Editing a nanobody against a STAS-like domain

Target sequence: MMQTIYVKDFSQYPGPRYIKDGKASGEEFRDTILIPAIRKDPSLILNLDGTEGYGSSFLEETFGGAIRKGIEAEVILNIVNNLVSEDDPDIIYEIKNYVEKEIGIQMSKGQ

Starting nanobody sequence: QVQLVESGGGLVQAGGSLRLSCAASGRTVSDYTMGWFRQAQGKEREFVATISQVVGLTYYTNSVKGRFTISRDDATNTVYLQMNSLKPEDTAIYYCAAATKLILTSTPKASEFDYWGQGTQVTVSS

Folding the sequences together gives this model.
């Protein structure tokens, strides 16, 4: 059974990077919504539609941050490859770039 | 939608070199995971090399590591496969492919690639 999580249900205004920076941060979404949901169903669908846009810091901390928190890269790759963003498809490209960059960093550390 | 056209194939002696080109049009190659696959007569299409969208992370099948190099030139919207130390077993039709998915593995499946070129023949004589 595939579960869909709507970021709009967390916030209409996902913007800052860390909890200390303000409400609806990428750190908060990652730690309280995304990672717990991955543990329940790693094949979940994330739907990005219906917000008032996205902060780049939110996106990077959510997705790149999940890898830094120890979520397997393969799981995050599957999630980003199945993202729904009909409102703004370009943010899928932005998210994929953050994930690729973080994976590249992790690979260089394993050298 | 991206269109892909391979060139640079031909007949070469074992130990020789060839450079394959994949000219893309319609979209930029940096929007895709770009790859090369090959198909020898009577065999299934097999993975050769990929290059990732942003960082340019490269992956190769084991039999070509150290001999083949995939690269990308965003200014000319072209992907290359430099093939050195060619062996008769490298004889195949080589296909350029593009995937909208971010694929970061040395074992990608051909089914994960959405767009394909027509192929270019490489024949390595002994």

The target is a STAS-like domain-containing protein from Gammaproteobacteria, and the site lies on its helices. Residues are numbered sequentially along each chain, without an antibody numbering scheme. The structures here are models, so every effect on binding is a prediction rather than a measurement.

The starting nanobody uses two loops. In CDR2, S52, Q53, V54 and V55 all hydrogen-bond to target E100, the last three through backbone. In CDR3, L102 lies against target L77, K96 and E100, and L104 against target L77 and I103. Each candidate is compared with the parent, the best design up to that point.

The first candidate, L102P in CDR3, is predicted to be helpful. Leucine's contacts with target L77 and E100 and its backbone hydrogen bond to N81 go, and the proline rests against target Y93 and K96. The pose shifts: binder L57 gains target E100 and I103, V55 trades target K101 for G104, V54 leaves target N97, and Q53 loses its bond to E100. Proline may help by stiffening the loop and presenting its ring to the tyrosine, though the shift makes the cause hard to isolate. L102P is carried forward.

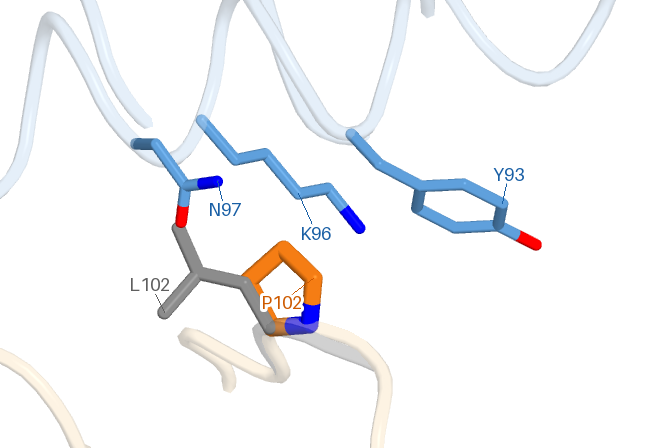
L102P near target Y93, K96 and N97, with the old binder laid onto the new pose, the old side chain gray, the new one orange and target residues blue. These views use one predicted model apiece and draw its polar contacts as dashes; the description keeps to bonds found in a majority of the models.

With S52I in CDR2, predicted affinity decreases sharply. The parent's serine hydrogen-bonds to target E100, whereas the candidate cannot be placed reliably on the target. Isoleucine has no hydroxyl to offer a carboxylate, and its bulk may also crowd the loop.

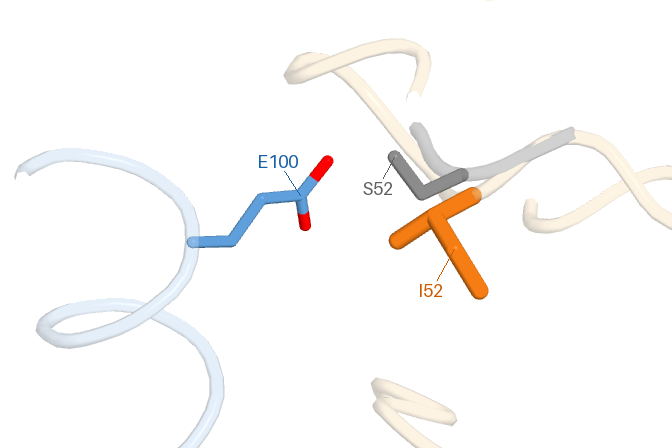
S52I beside target E100, with the variant laid onto the parent's pose.

The CDR3 edit T105L is predicted to be harmful. Threonine only grazes target N81, while leucine reaches target L77 and binder L104 gains a contact with target V99. These added hydrophobic contacts do not explain the loss, and the parent keeps T105.

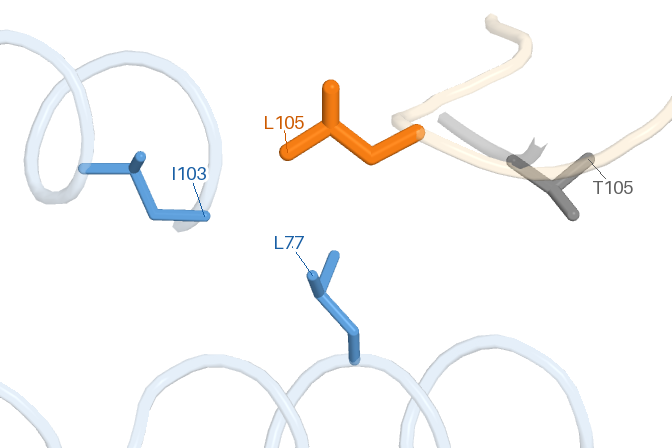
T105L with target L77 and I103, the old binder laid onto the new pose.

Q53I, in CDR2, is predicted to be severely damaging. Glutamine makes only slight contact with target E100 in the parent, yet with isoleucine the model finds no dependable arrangement. A side chain branched close to the backbone may disturb the loop shape that its neighbors need to reach E100.

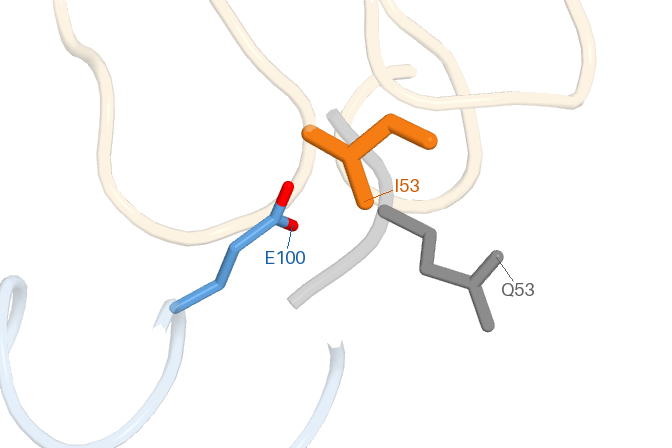
Q53I next to target E100.

Predicted affinity also decreases steeply for V55H. This CDR2 valine fits against target E100 and G104 and makes a backbone hydrogen bond to E100; with histidine, the complex becomes uncertain. Glycine leaves a shallow space on a helix, which probably suits a compact nonpolar group better than a polar ring.

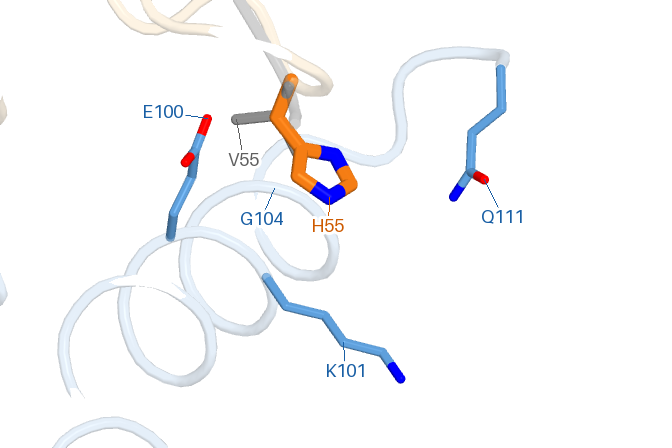
V55H with target E100, K101, G104 and Q111.

The binder edit K101V, in CDR3, is predicted to be harmless, with essentially no change. Lysine and valine both lie against target Y93, suggesting that this contact does not need a positive charge. With no gain, the parent retains lysine.

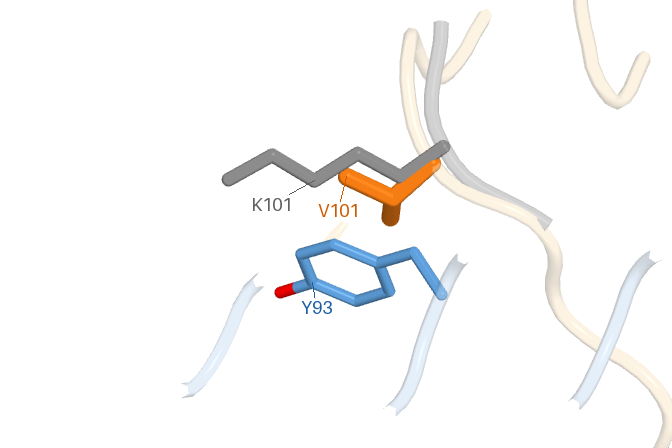
Binder K101V beside target Y93.

In CDR2, L57F is predicted to be very harmful. Leucine sits against target E100 and I103, whereas phenylalanine meets L77, K96 and E100 in a different pose. The rigid ring probably cannot fit the space that leucine fills.

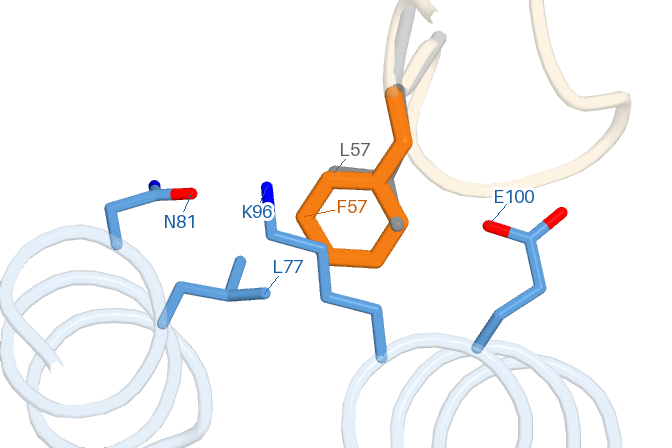
L57F with target L77, N81, K96 and E100, the old binder laid onto the new pose.

S52R brings a large decrease in predicted affinity. Arginine might seem a natural partner for target E100, but the parent's serine hydrogen bond gives way to a model with no trustworthy placement. Taken with S52I, this suggests that the position needs a small hydrogen-bonding group, and that opposite charge cannot make up for excess size.

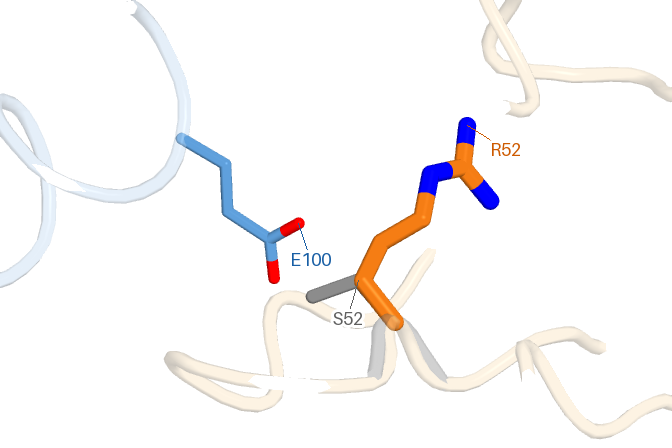
S52R near target E100, with the variant laid onto the parent's pose.

P102G is predicted to be highly damaging. Proline contacts target Y93 and K96, and the glycine candidate has no well-defined bound position. Glycine removes both the contact surface and the backbone restraint, and either loss could matter, since leucine and proline each offer a nonpolar side chain here.

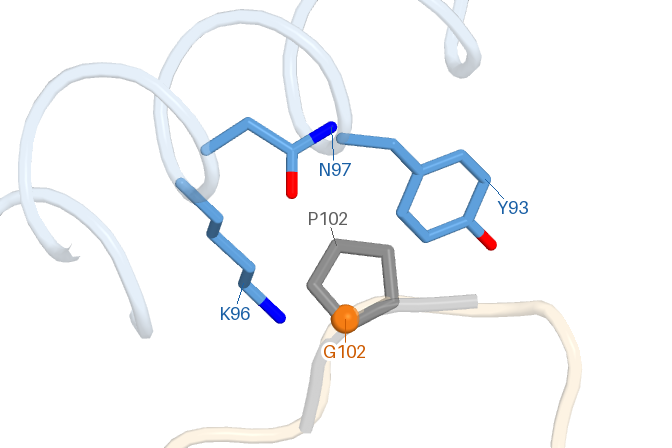
P102G with target Y93, K96 and N97, the variant laid onto the parent's pose.

With Y59F, at the end of CDR2, predicted affinity increases. Tyrosine only brushes target L77, whereas phenylalanine settles against it. Removing the hydroxyl probably lets the ring approach the leucine without burying a polar group. Y59F joins L102P in the parent.

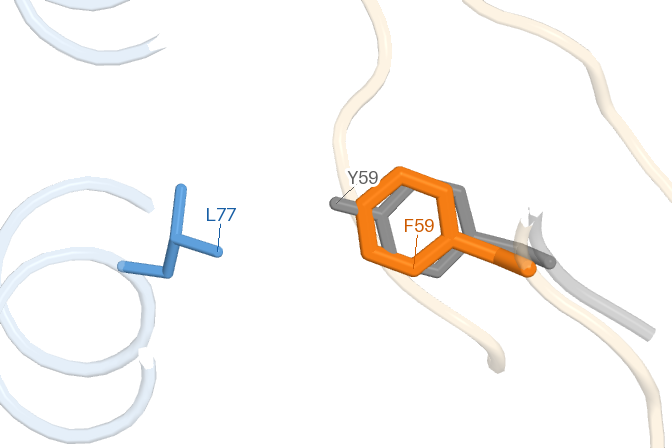
Y59F beside target L77.

At the same position, F59N is predicted to be strongly harmful. The ring that covered target L77 is gone, and the model no longer settles on a binding mode. Asparagine is short and polar, so the three residues seen here together point to a preference for a sizable nonpolar surface.

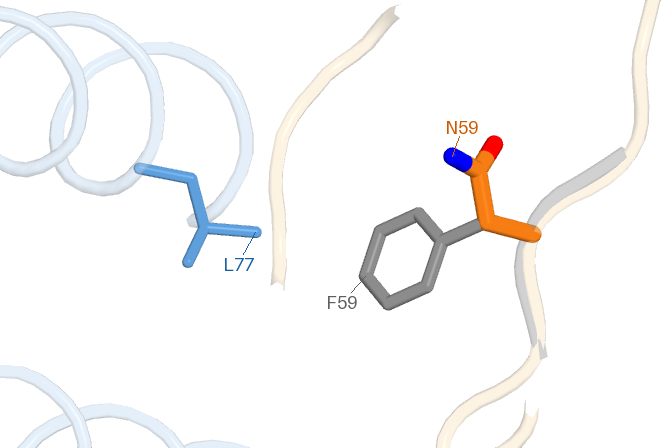
F59N near target L77, with the variant laid onto the parent's pose.

The CDR2 edit V54F is predicted to be advantageous. Valine's only partner is target E100; phenylalanine keeps that contact and the backbone hydrogen bond, and extends to target N97 and K101. Binder S52 also fits more closely against E100. The ring likely benefits from covering the carbon-rich stems of these polar side chains. V54F is carried forward.

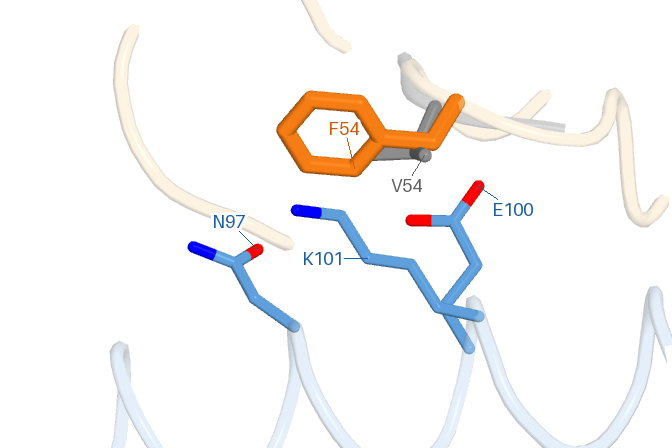
V54F with target N97, E100 and K101.

For F54Y, predicted affinity decreases greatly. Tyrosine retains the contacts with target N97, E100 and K101 and the backbone hydrogen bond, and only the close fit of binder S52 against E100 is lost. The hydroxyl may be poorly accommodated, but the contacts do not account for so large an effect.

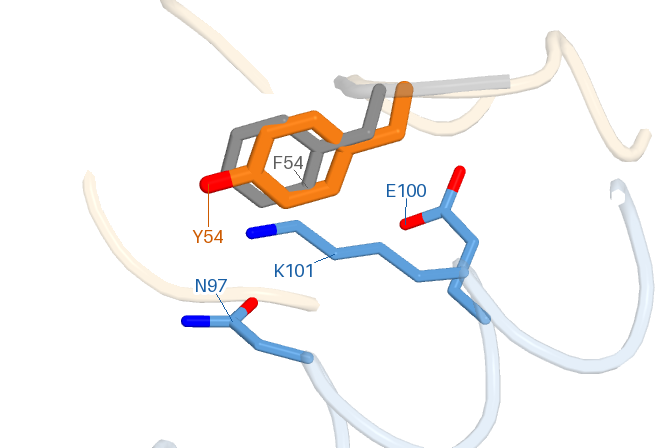
F54Y with target N97, E100 and K101.

V55N is predicted to be very damaging. Asparagine keeps the backbone hydrogen bond to target E100 and the contact with G104, and adds a hydrogen bond to the E100 backbone, but it loses valine's snug fit against that residue. As with histidine, a polar side chain seems a poor substitute, perhaps because the new bond cannot repay the cost of shedding water.

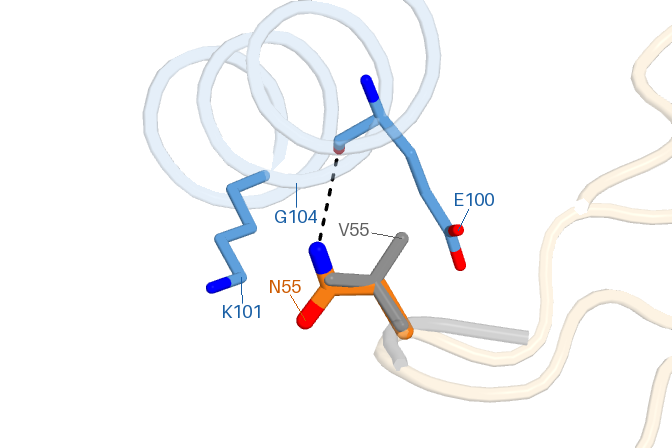
V55N with target E100, K101 and G104.

The candidate L57W shows a steep decrease in predicted affinity. In place of leucine's contacts with target E100 and I103, tryptophan touches L77, V80, K96 and V99 and hydrogen-bonds to N81. These contacts belong to a different pose, so they do not simply add to the parent's interface. Like phenylalanine, tryptophan appears too bulky for the original arrangement.

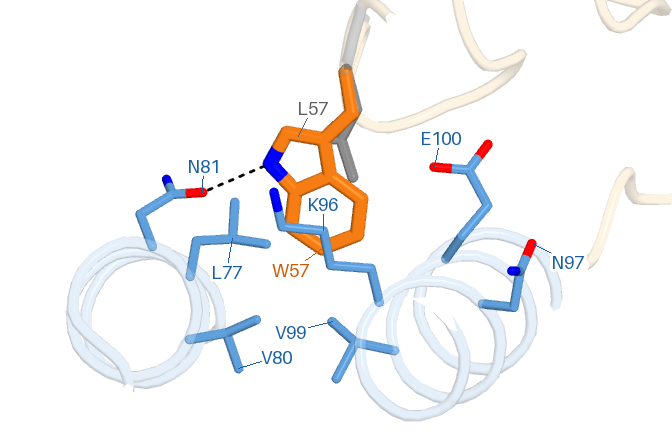
L57W with target L77, V80, N81, K96, V99 and E100, the old binder laid onto the new pose.

The binder edit K101L is predicted to be harmful. Leucine lies against target Y93 just as lysine does, so the contacts leave the decrease unexplained. Because valine is tolerated, loss of charge alone is an unlikely cause, and side-chain shape may matter.

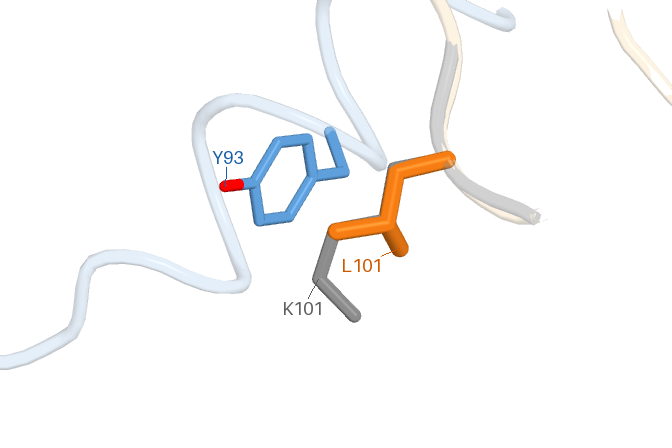
Binder K101L beside target Y93.

The best design overall carries V54F/Y59F/L102P. Its predicted binding is far better than that of the starting nanobody, and its interface is modeled with confidence.

Final nanobody sequence: QVQLVESGGGLVQAGGSLRLSCAASGRTVSDYTMGWFRQAQGKEREFVATISQFVGLTFYTNSVKGRFTISRDDATNTVYLQMNSLKPEDTAIYYCAAATKPILTSTPKASEFDYWGQGTQVTVSS

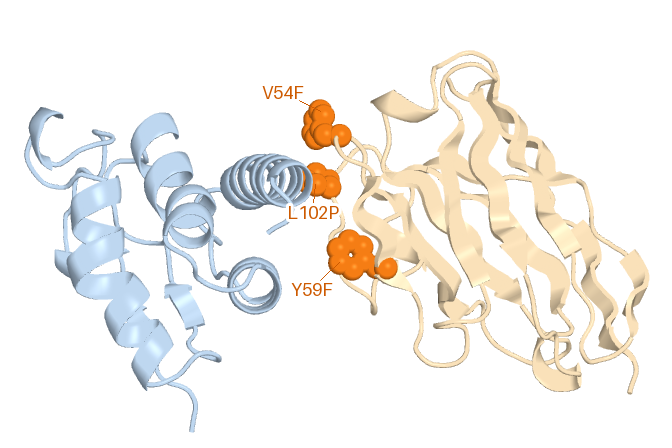
The whole final complex, with the target pale blue, the binder pale orange and the side chains that differ from the start as orange spheres.

The predictions favor a binder that surrounds target E100 with hydrogen bonds and covers the neighboring helical surface with closely fitted nonpolar groups. In the final model, CDR2 bonds to E100 through S52 and through backbone at Q53, F54 and V55. Position 52 favors a small hydroxyl side chain, and position 53 glutamine over isoleucine. Position 54 favors phenylalanine across target N97, E100 and K101, position 55 a compact valine by target G104, position 57 leucine against target I103, and position 59 phenylalanine against target L77.

In CDR3, the models favor proline at 102 against target Y93 and K96, and accept lysine or valine at 101 beside Y93. Binder L104, which is never varied, contacts target L77, K96 and E100 and makes a backbone hydrogen bond to N81. The predictions argue against bulk at 52, polar side chains at 54, 55 and 59, aromatic rings at 57, glycine at 102, and leucine at 101 or 105.